# Reshaping a Minibinder's Interface with a Bacterial Protein

The target was a bacterial dinitrogenase iron-molybdenum cofactor biosynthesis domain-containing protein, possibly represented here by just one domain.

Target sequence: MALTKFGFIVTGAGLEPAQHRLVMRSGAFEMITIGVEKASQGPVAAKRLVAEGIQLLELCGGFGPIWTAKVIEAIDGKIPVGSVAYGPESIDAMHALFKD

The binder was an 88-residue helical miniprotein.

Starting sequence: GVDEYMKMYREEGFPIMLKRGRALMRRRPGLSVEETVNIVLSITRAEAENFAVMQFSREDARRFMRFVQRLEENEFSEKLLEELEKDN

A model of the two together, with the target as the first chain:
């Protein structure tokens, strides 16, 4: 089986799923990206993407283990879900980027 | 806020880690329970740190990570060992 329809959800200030949606297509592959402002909007966004037929869902690092688990629960585990995490070699750079 | 997330982590983090531990033991039957617990705690902690750095102020992210450390040391490590030993 081939992956032909892939979903991604990103968190970011001011993002709204109805407005901030991107689709990348090659003819044999489609990636649908939805923007949400907070990880708590992920479960609903994920249900919409699953209804659109995505086969795999990835989440940005703004989700963390709790919201990733809640996304999985919301779609009843129908498709694989993963989230971005950074290894220890990148943690200092992460802290520098998000400093107050 | 960060206090609400701490509550969620305490209440929902353990079931997530237990499910992960069970899945890992099925895929890697050669791992000891102790090794499984260490791996699951490490992975989940890294994901939680990434989240906290992105979502909270620097001060609150540090508070959260100290909370996670204490929670693992005082509760999660022992409880995971106990529960996963039942499956072993």
């Amino acid at each position: 089986m081939a992956l032909t329809k892939f979903g991604f959800i990103v968190t970011g200030a001011g993002l709204e799923p109805a407005q901030h949606r991107l689709v990348m297509r090659s003819g044999a592959f489609e990636m649908i990206t939805i923007g949400v402002e907070k990880a708590s909007q992920g479960p609903v966004a994920a249900k919409r993407l699953v209804a659109e037929g995505i086969q795999l869902l990835e989440l940005c690092g703004g989700f963390g283990p709790i919201w990733t688990a809640k996304v999985i629960e919301a779609i009843d585990g129908k498709i694989p879900v993963g989230s971005v995490a950074y290894g220890p070699e990148s943690i200092d750079a992460m802290h520098a980027l998000f400093k107050d | 806020g960060v206090d609400e997330y701490m509550k969620m982590y305490r209440e929902e983090g353990f079931p997530i880690m237990l499910k992960r531990g069970r899945a890992l033991m099925r895929r890697r039957p050669g791992l000891s329970v102790e090794e499984t617990v260490n791996i699951v705690l490490s992975i989940t902690r890294a994901e939680a740190e990434n989240f906290a750095v992105m979502q909270f102020s620097r001060e609150d992210a540090r508070r959260f990570m100290r909370f996670v450390q204490r929670l693992e040391e005082n509760e999660f490590s022992e409880k995971l060992l106990e529960e996963l030993e039942k499956d072993n």

The target site had two main parts. A glycine-rich loop, Gly61 to Gly64, led into a helix bearing Pro65, Ile66, Trp67, Ala69 and Lys70. Nearby lay the loop residues Ala85 and Tyr86 and a helix bearing Ile91, Met94, His95 and Phe98.

All structures and outcomes were computed rather than measured, with each effect judged by comparing predicted interfaces. Every trial mutated the parent, meaning the best binder so far.

## Trial 1: Ala48Val and Gln55Tyr

On this prediction, Ala48Val with Gln55Tyr would make binding weaker. In binder helix 2, Val48 rested against target Pro65, as alanine had. Gln55 had only grazed target Thr11 and Gly62, whereas tyrosine hydrogen-bonded to Thr11 and the Gly62 backbone. These added contacts did not explain the loss, and the starting design remained the parent.

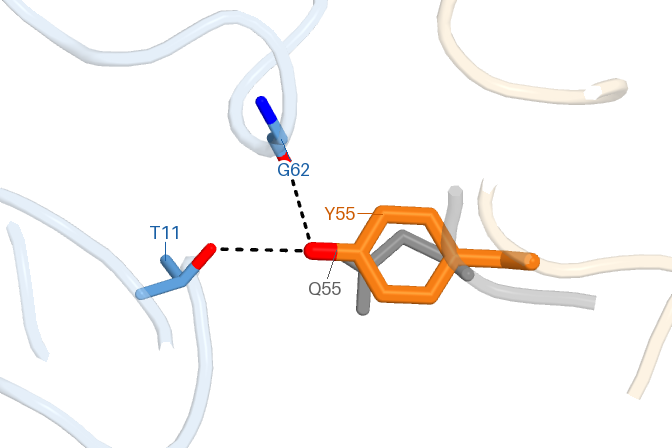
Gln55Tyr, with the old side chain in gray, the new one in orange, and target Thr11 and Gly62 in blue. Each close-up shows one of several predicted models, with close polar atoms joined by dashes; the discussion ignores those that don't recur across predictions.

## Trial 2: Glu12Lys and Arg58Leu

With the parent as the baseline, Glu12Lys with Arg58Leu lowered predicted affinity. In helix 1, Glu12 had formed a salt bridge with target Lys70. Lysine still touched target Ile66 but brought two positive charges together, a likely penalty. In helix 3, position 58 exchanged contact with target Lys99 for His95, which may also have mattered. Neither mutation was kept.

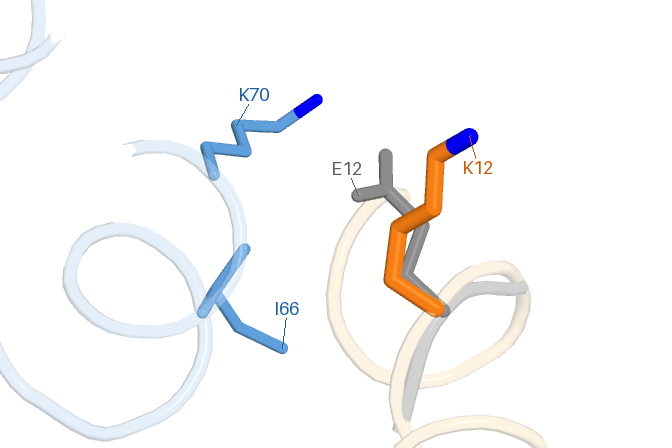
Glu12Lys beside target Ile66 and Lys70.

## Trial 3: Glu47Ile

For the Glu47Ile variant, predicted affinity relative to the parent fell sharply. Glu47, in helix 2, had lain against target Pro65, but the variant could not be placed reliably on the target. Isoleucine is uncharged and branches close to the backbone, and either property may have been unsuitable here. Glutamate stayed.

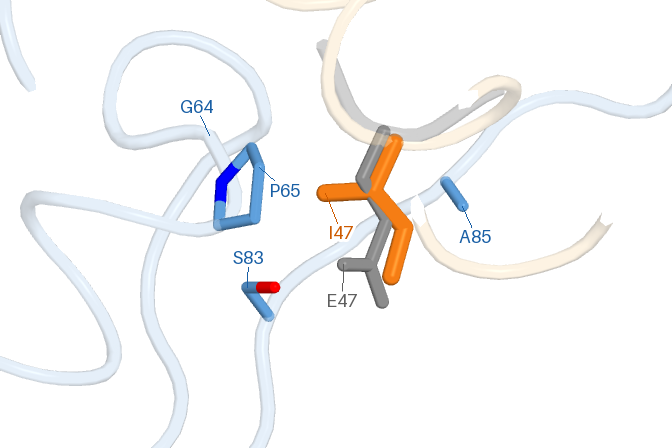
Glu47Ile with target Gly64, Pro65, Ser83 and Ala85.

## Trial 4: Tyr5Lys and Ile16Thr

With Tyr5Lys and Ile16Thr, the binder's modelled grip was looser than before. Both helix 1 residues had packed against target Ile66, and Ile16 also against Ala69. Lys5 made no lasting contact, Thr16 only skimmed the surface, and binder Phe51 lost touch with target Gly62. More polar side chains probably covered this hydrophobic patch poorly, and both were discarded.

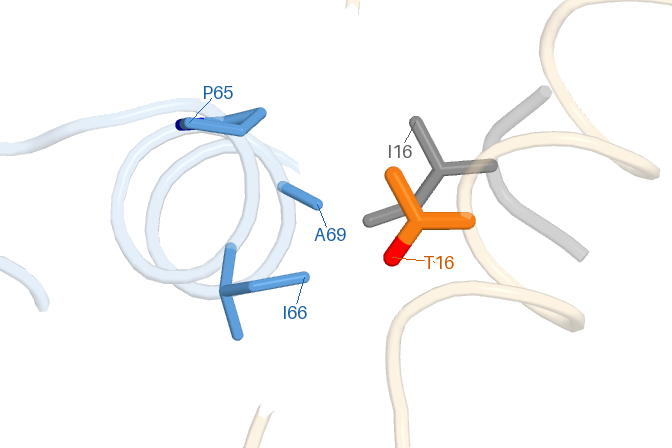
Ile16Thr near target Pro65, Ile66 and Ala69.

## Trial 5: Tyr5Leu

Given Tyr5Leu, binding was expected to diminish. Leucine scarcely reached target Ile66, against which the tyrosine had rested. Hydrophobic character alone therefore seemed insufficient at position 5, where the reach or broad face of a ring may have mattered. Tyrosine was retained.

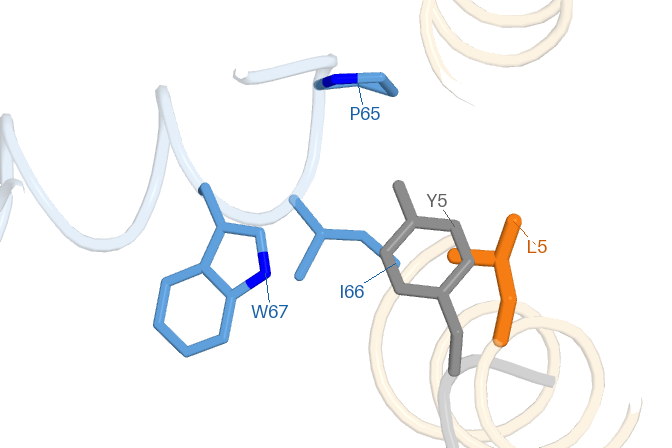
Tyr5Leu with target Pro65, Ile66 and Trp67.

## Trial 6: Ile16Val and Glu59Thr

On this prediction, Ile16Val with Glu59Thr would leave binding about the same. Valine, one carbon smaller than isoleucine, reduced the packing against target Ile66 and Ala69 to a light touch. Position 59, in helix 3, made no consistent contact in either form. Binder Asn50 also lost its hydrogen bond to target Tyr86, so the contacts did not explain the level result. The parent stood.

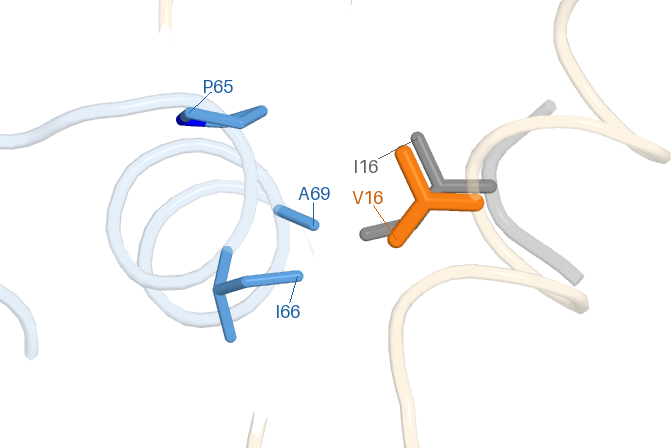
Ile16Val beside target Pro65, Ile66 and Ala69.

## Trial 7: Ile16Met and Ala48Pro

Compared with the parent, Ile16Met with Ala48Pro greatly lowered predicted affinity. Ile16 had met target Ile66 and Ala69, and Ala48 target Pro65, but no dependable complex emerged for the variant. Proline lacks the backbone amide hydrogen that a helix needs, so distortion of helix 2 was a plausible, though unisolated, cause. The pair was dropped.

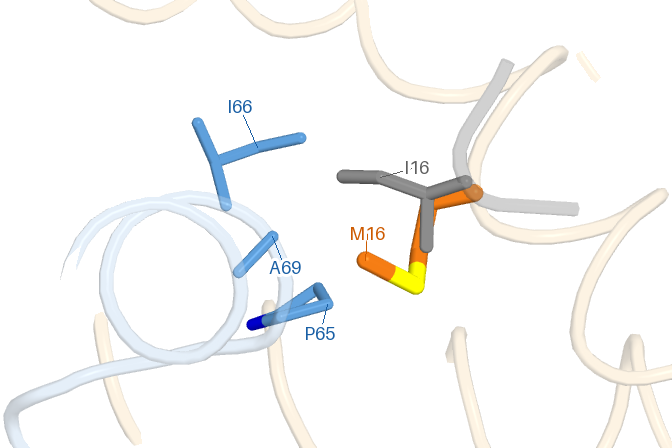
Ile16Met with target Pro65, Ile66 and Ala69.

## Trial 8: Glu12Tyr and Phe51His

For the variant carrying Glu12Tyr and Phe51His, computed affinity fell. Tyr12 touched target Ile66 and Lys70, but replaced the salt bridge with a hydrogen bond. Phe51, in helix 2, had covered target Gly62, Phe63, Gly64 and Trp67. Histidine hydrogen-bonded to that loop's backbone but packed against only Phe63 and Gly64. The new bonds apparently did not repay the lost charge pairing or ring contact, and neither mutation was kept.

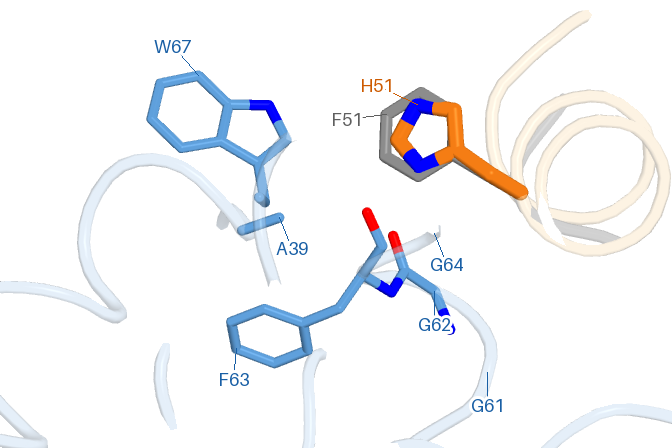
Phe51His with target Ala39, Gly61 to Gly64, and Trp67.

## Trial 9: Asn50Lys and Arg58Leu

With Asn50Lys and Arg58Leu, the predicted grip was far looser than before. Asn50, in helix 2, had sat against target Ala85 and hydrogen-bonded to the Tyr86 backbone, while Arg58 had touched target Lys99. The variant's placement was uncertain. Since Arg58Leu had accompanied a smaller loss in trial 2, suspicion fell on the long, charged lysine. The parent was unchanged.

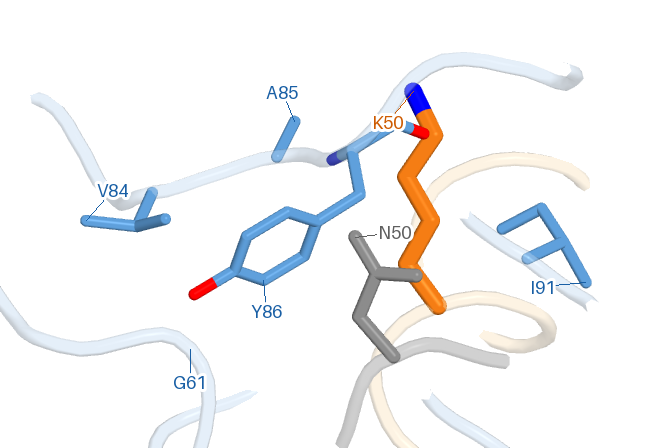
Asn50Lys with target Gly61, Val84, Ala85, Tyr86 and Ile91.

## Trial 10: Phe51Tyr

Given Phe51Tyr, binding was expected to improve. Tyrosine lay against target Gly62, Phe63, Gly64 and Trp67, just as phenylalanine had, so the contacts did not explain the gain. Perhaps its hydroxyl suited the polar loop backbone while its ring preserved the coverage that histidine had lacked. This variant became the parent.

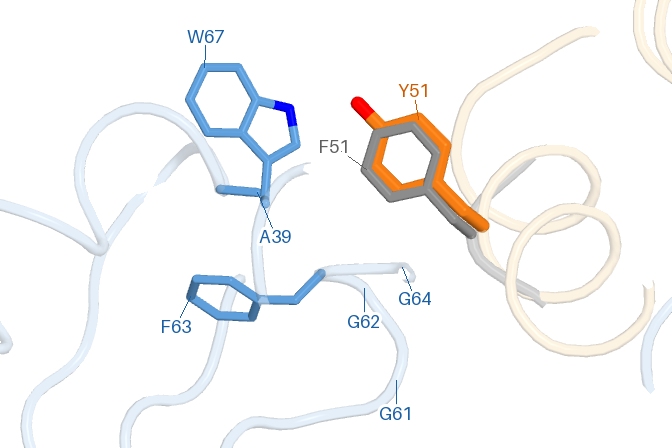
Phe51Tyr with target Ala39, Gly61 to Gly64, and Trp67.

## Trial 11: Glu47Phe and Met54Arg

On this prediction, Glu47Phe with Met54Arg would make binding much weaker. Glu47 had adjoined target Pro65, and Met54, also in helix 2, had nestled among target Gly61, Tyr86, Met94 and Phe98. The variant had no trustworthy bound arrangement. Burying arginine's charge could have been costly, but replacing Glu47 alone had already produced a large loss. Both mutations were rejected.

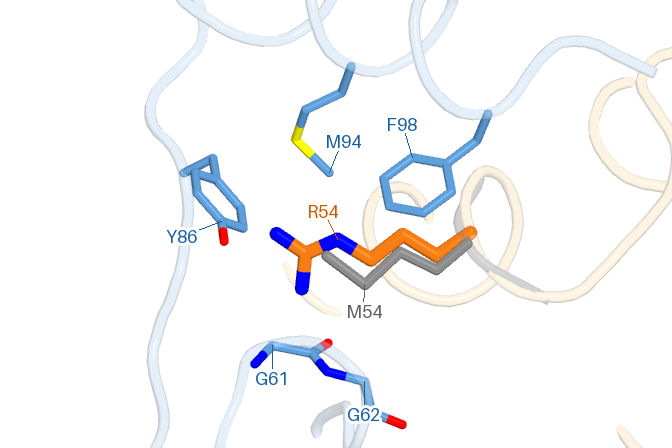
Met54Arg, with the variant overlaid on the parent's pose, among target Gly61, Gly62, Tyr86, Met94 and Phe98.

## Trial 12: Ala48Gly

With the parent as the baseline, Ala48Gly lowered predicted affinity steeply. Removing one methyl group left position 48 with almost no contact with target Pro65. Glycine also destabilizes helices, so lost packing and a more flexible helix 2 may both have contributed. The mutation was not kept.

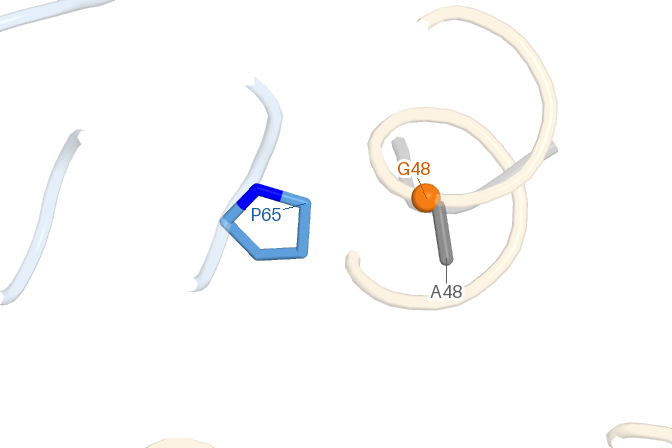
Ala48Gly beside target Pro65.

## Trial 13: Ala48Phe and Asn50Ser

For the variant with Ala48Phe and Asn50Ser, predicted affinity relative to the parent rose. Phe48 reached target Ile66 as well as Pro65. Ser50 preserved the hydrogen bond to the target Tyr86 backbone, while its packing shifted from Tyr86 and Met94 to Ala85.

Elsewhere, binder Met8 gained contact with target Ile66, while binder Tyr9, Thr44 and Tyr51 parted from target Ile66, Pro65 and Trp67, respectively. Broader hydrophobic cover, a more compact hydrogen-bonding partner, or both may have helped. The two mutations joined Tyr51 in the parent.

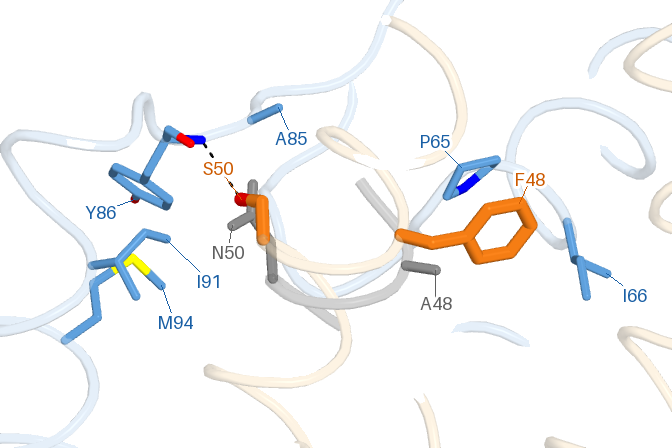
Asn50Ser and Ala48Phe with target Pro65, Ile66, Ala85, Tyr86, Ile91 and Met94.

## Trial 14: Ile16Met and Phe48Met

With Ile16Met and Phe48Met, the modelled grip was looser than before. Met16 added target Pro65 to its contacts with Ile66 and Ala69, and Met48 still reached target Pro65 and Ile66. The contacts thus offered no clear explanation, although flexible methionines may cost more to hold in place than isoleucine and phenylalanine. Neither was adopted.

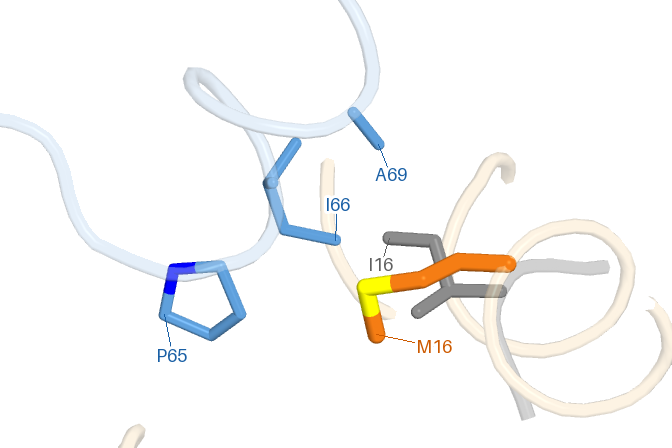
Ile16Met near target Pro65, Ile66 and Ala69.

## Trial 15: Val53Ala and Met54Gln

Given Val53Ala with Met54Gln, improved binding was expected. In helix 2, Ala53 kept contact with target Ile91 and His95 but gave up Met94. Gln54 retained methionine's packing against target Gly61, Met94 and Phe98, added Tyr86, and hydrogen-bonded to the backbones of Gly61 and Gly62.

Glutamine has roughly methionine's reach but ends in an amide, which probably suited the accessible backbone of the glycine loop. The smaller alanine may also have contributed. Both mutations were carried forward.

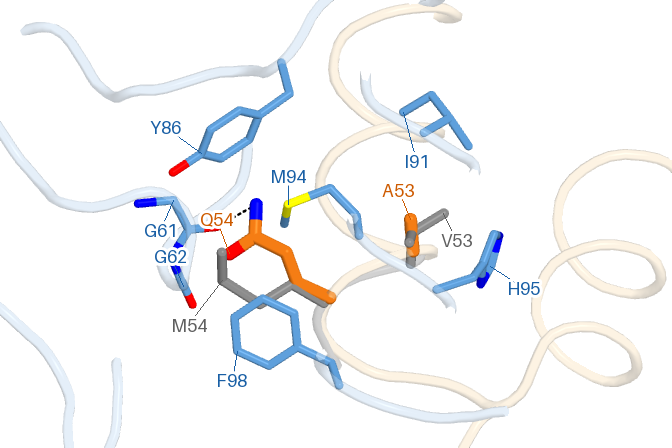
Met54Gln and Val53Ala with target Gly61, Gly62, Tyr86, Ile91, Met94, His95 and Phe98.

## Trial 16: Ala53Gln

On this prediction, Ala53Gln would make binding weaker. Glutamine kept alanine's contacts with target Ile91 and His95 and added a hydrogen bond to His95, so lost contacts could not explain the result. Ordering a longer polar side chain and stripping away its water may have cost more than the bond returned. Alanine stayed.

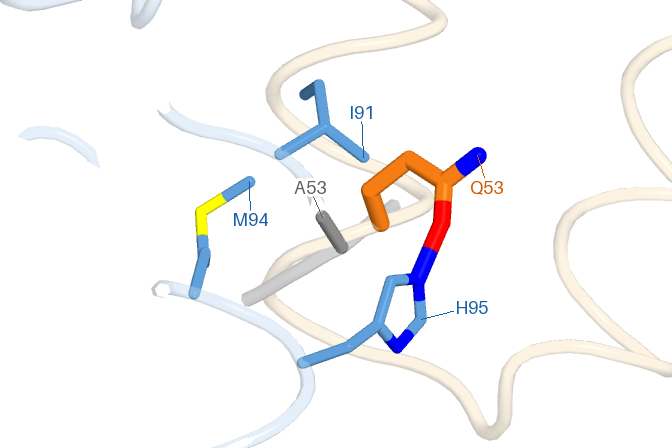
Ala53Gln beside target Ile91, Met94 and His95.

## Trial 17: Glu49Val and Gln54Asn

Against the parent, Glu49Val with Gln54Asn lowered computed affinity. In helix 2, Val49 settled against target Ile91, which glutamate had only brushed, and binder Glu12 gained packing against target Lys70. Asn54, however, lost both hydrogen bonds to the target loop and touched only Met94. Being one methylene shorter than glutamine, it probably could not span the gap. The pair was discarded.

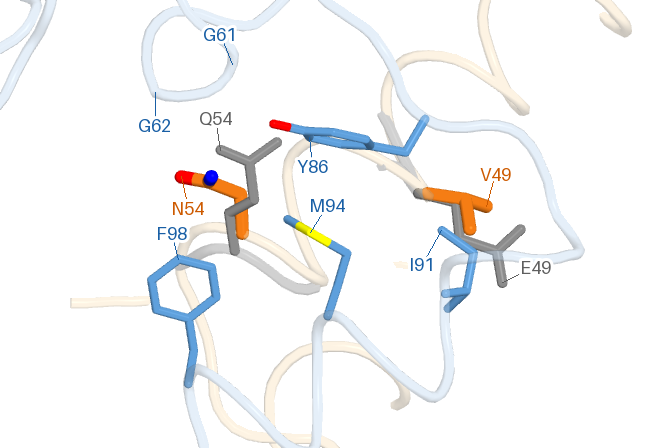
Gln54Asn and Glu49Val with target Gly61, Gly62, Tyr86, Ile91, Met94 and Phe98.

## Trial 18: Tyr5Arg

For the Tyr5Arg variant, predicted affinity relative to the parent fell. Tyrosine had covered target Ile66, whereas arginine found no stable partner, and binder Glu12 also lost contact with that isoleucine. Together with the lysine and leucine variants, this suggested that neither length nor hydrophobicity alone replaced the ring. Tyr5 remained.

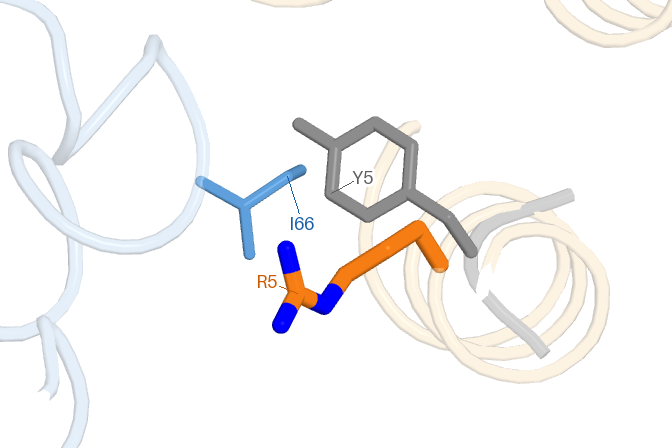
Tyr5Arg near target Ile66.

## The resulting design

The best design came from trial 15 and carried Ala48Phe, Asn50Ser, Phe51Tyr, Val53Ala and Met54Gln. It was predicted to bind far better than the starting design, and its interface was modelled with confidence.

Final sequence: GVDEYMKMYREEGFPIMLKRGRALMRRRPGLSVEETVNIVLSITRAEFESYAAQQFSREDARRFMRFVQRLEENEFSEKLLEELEKDN

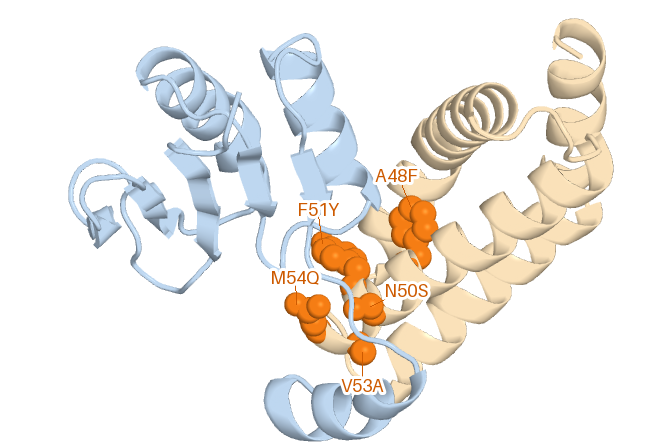
The whole final complex, with the target in pale blue, the binder in pale orange, and side chains that differ from the start as orange spheres.

## What this target wants from a binder

Around target Pro65, Ile66 and Ala69, the predictions favored hydrophobic cover from binder Tyr5, Ile16 and Phe48, supported by Met8, which was never varied. They also favored keeping two binder glutamates: Glu12, paired with target Lys70, and Glu47, beside target Pro65.

Along the target's loops, they favored side chains matched to accessible backbone. Binder Tyr51 lay across target Gly62 to Gly64, the small Ser50 hydrogen-bonded to target Tyr86, and Gln54 reached target Gly61 and Gly62 while packing against Met94 and Phe98. A small residue at binder position 53 suited target Ile91 and His95. Phe48 and Ser50 entered together, as did Ala53 and Gln54, so credit belonged to each pair.

Single mutations argued against leucine or arginine at binder position 5, isoleucine at 47, glycine at 48 and glutamine at 53. Paired mutations cast less certain doubt on positive charge at 12, 50 or 54, proline at 48 and a shorter amide at 54. Extra hydrogen bonds did not by themselves ensure stronger predicted binding, and the favored design combined bonds to the target's backbone with close packing.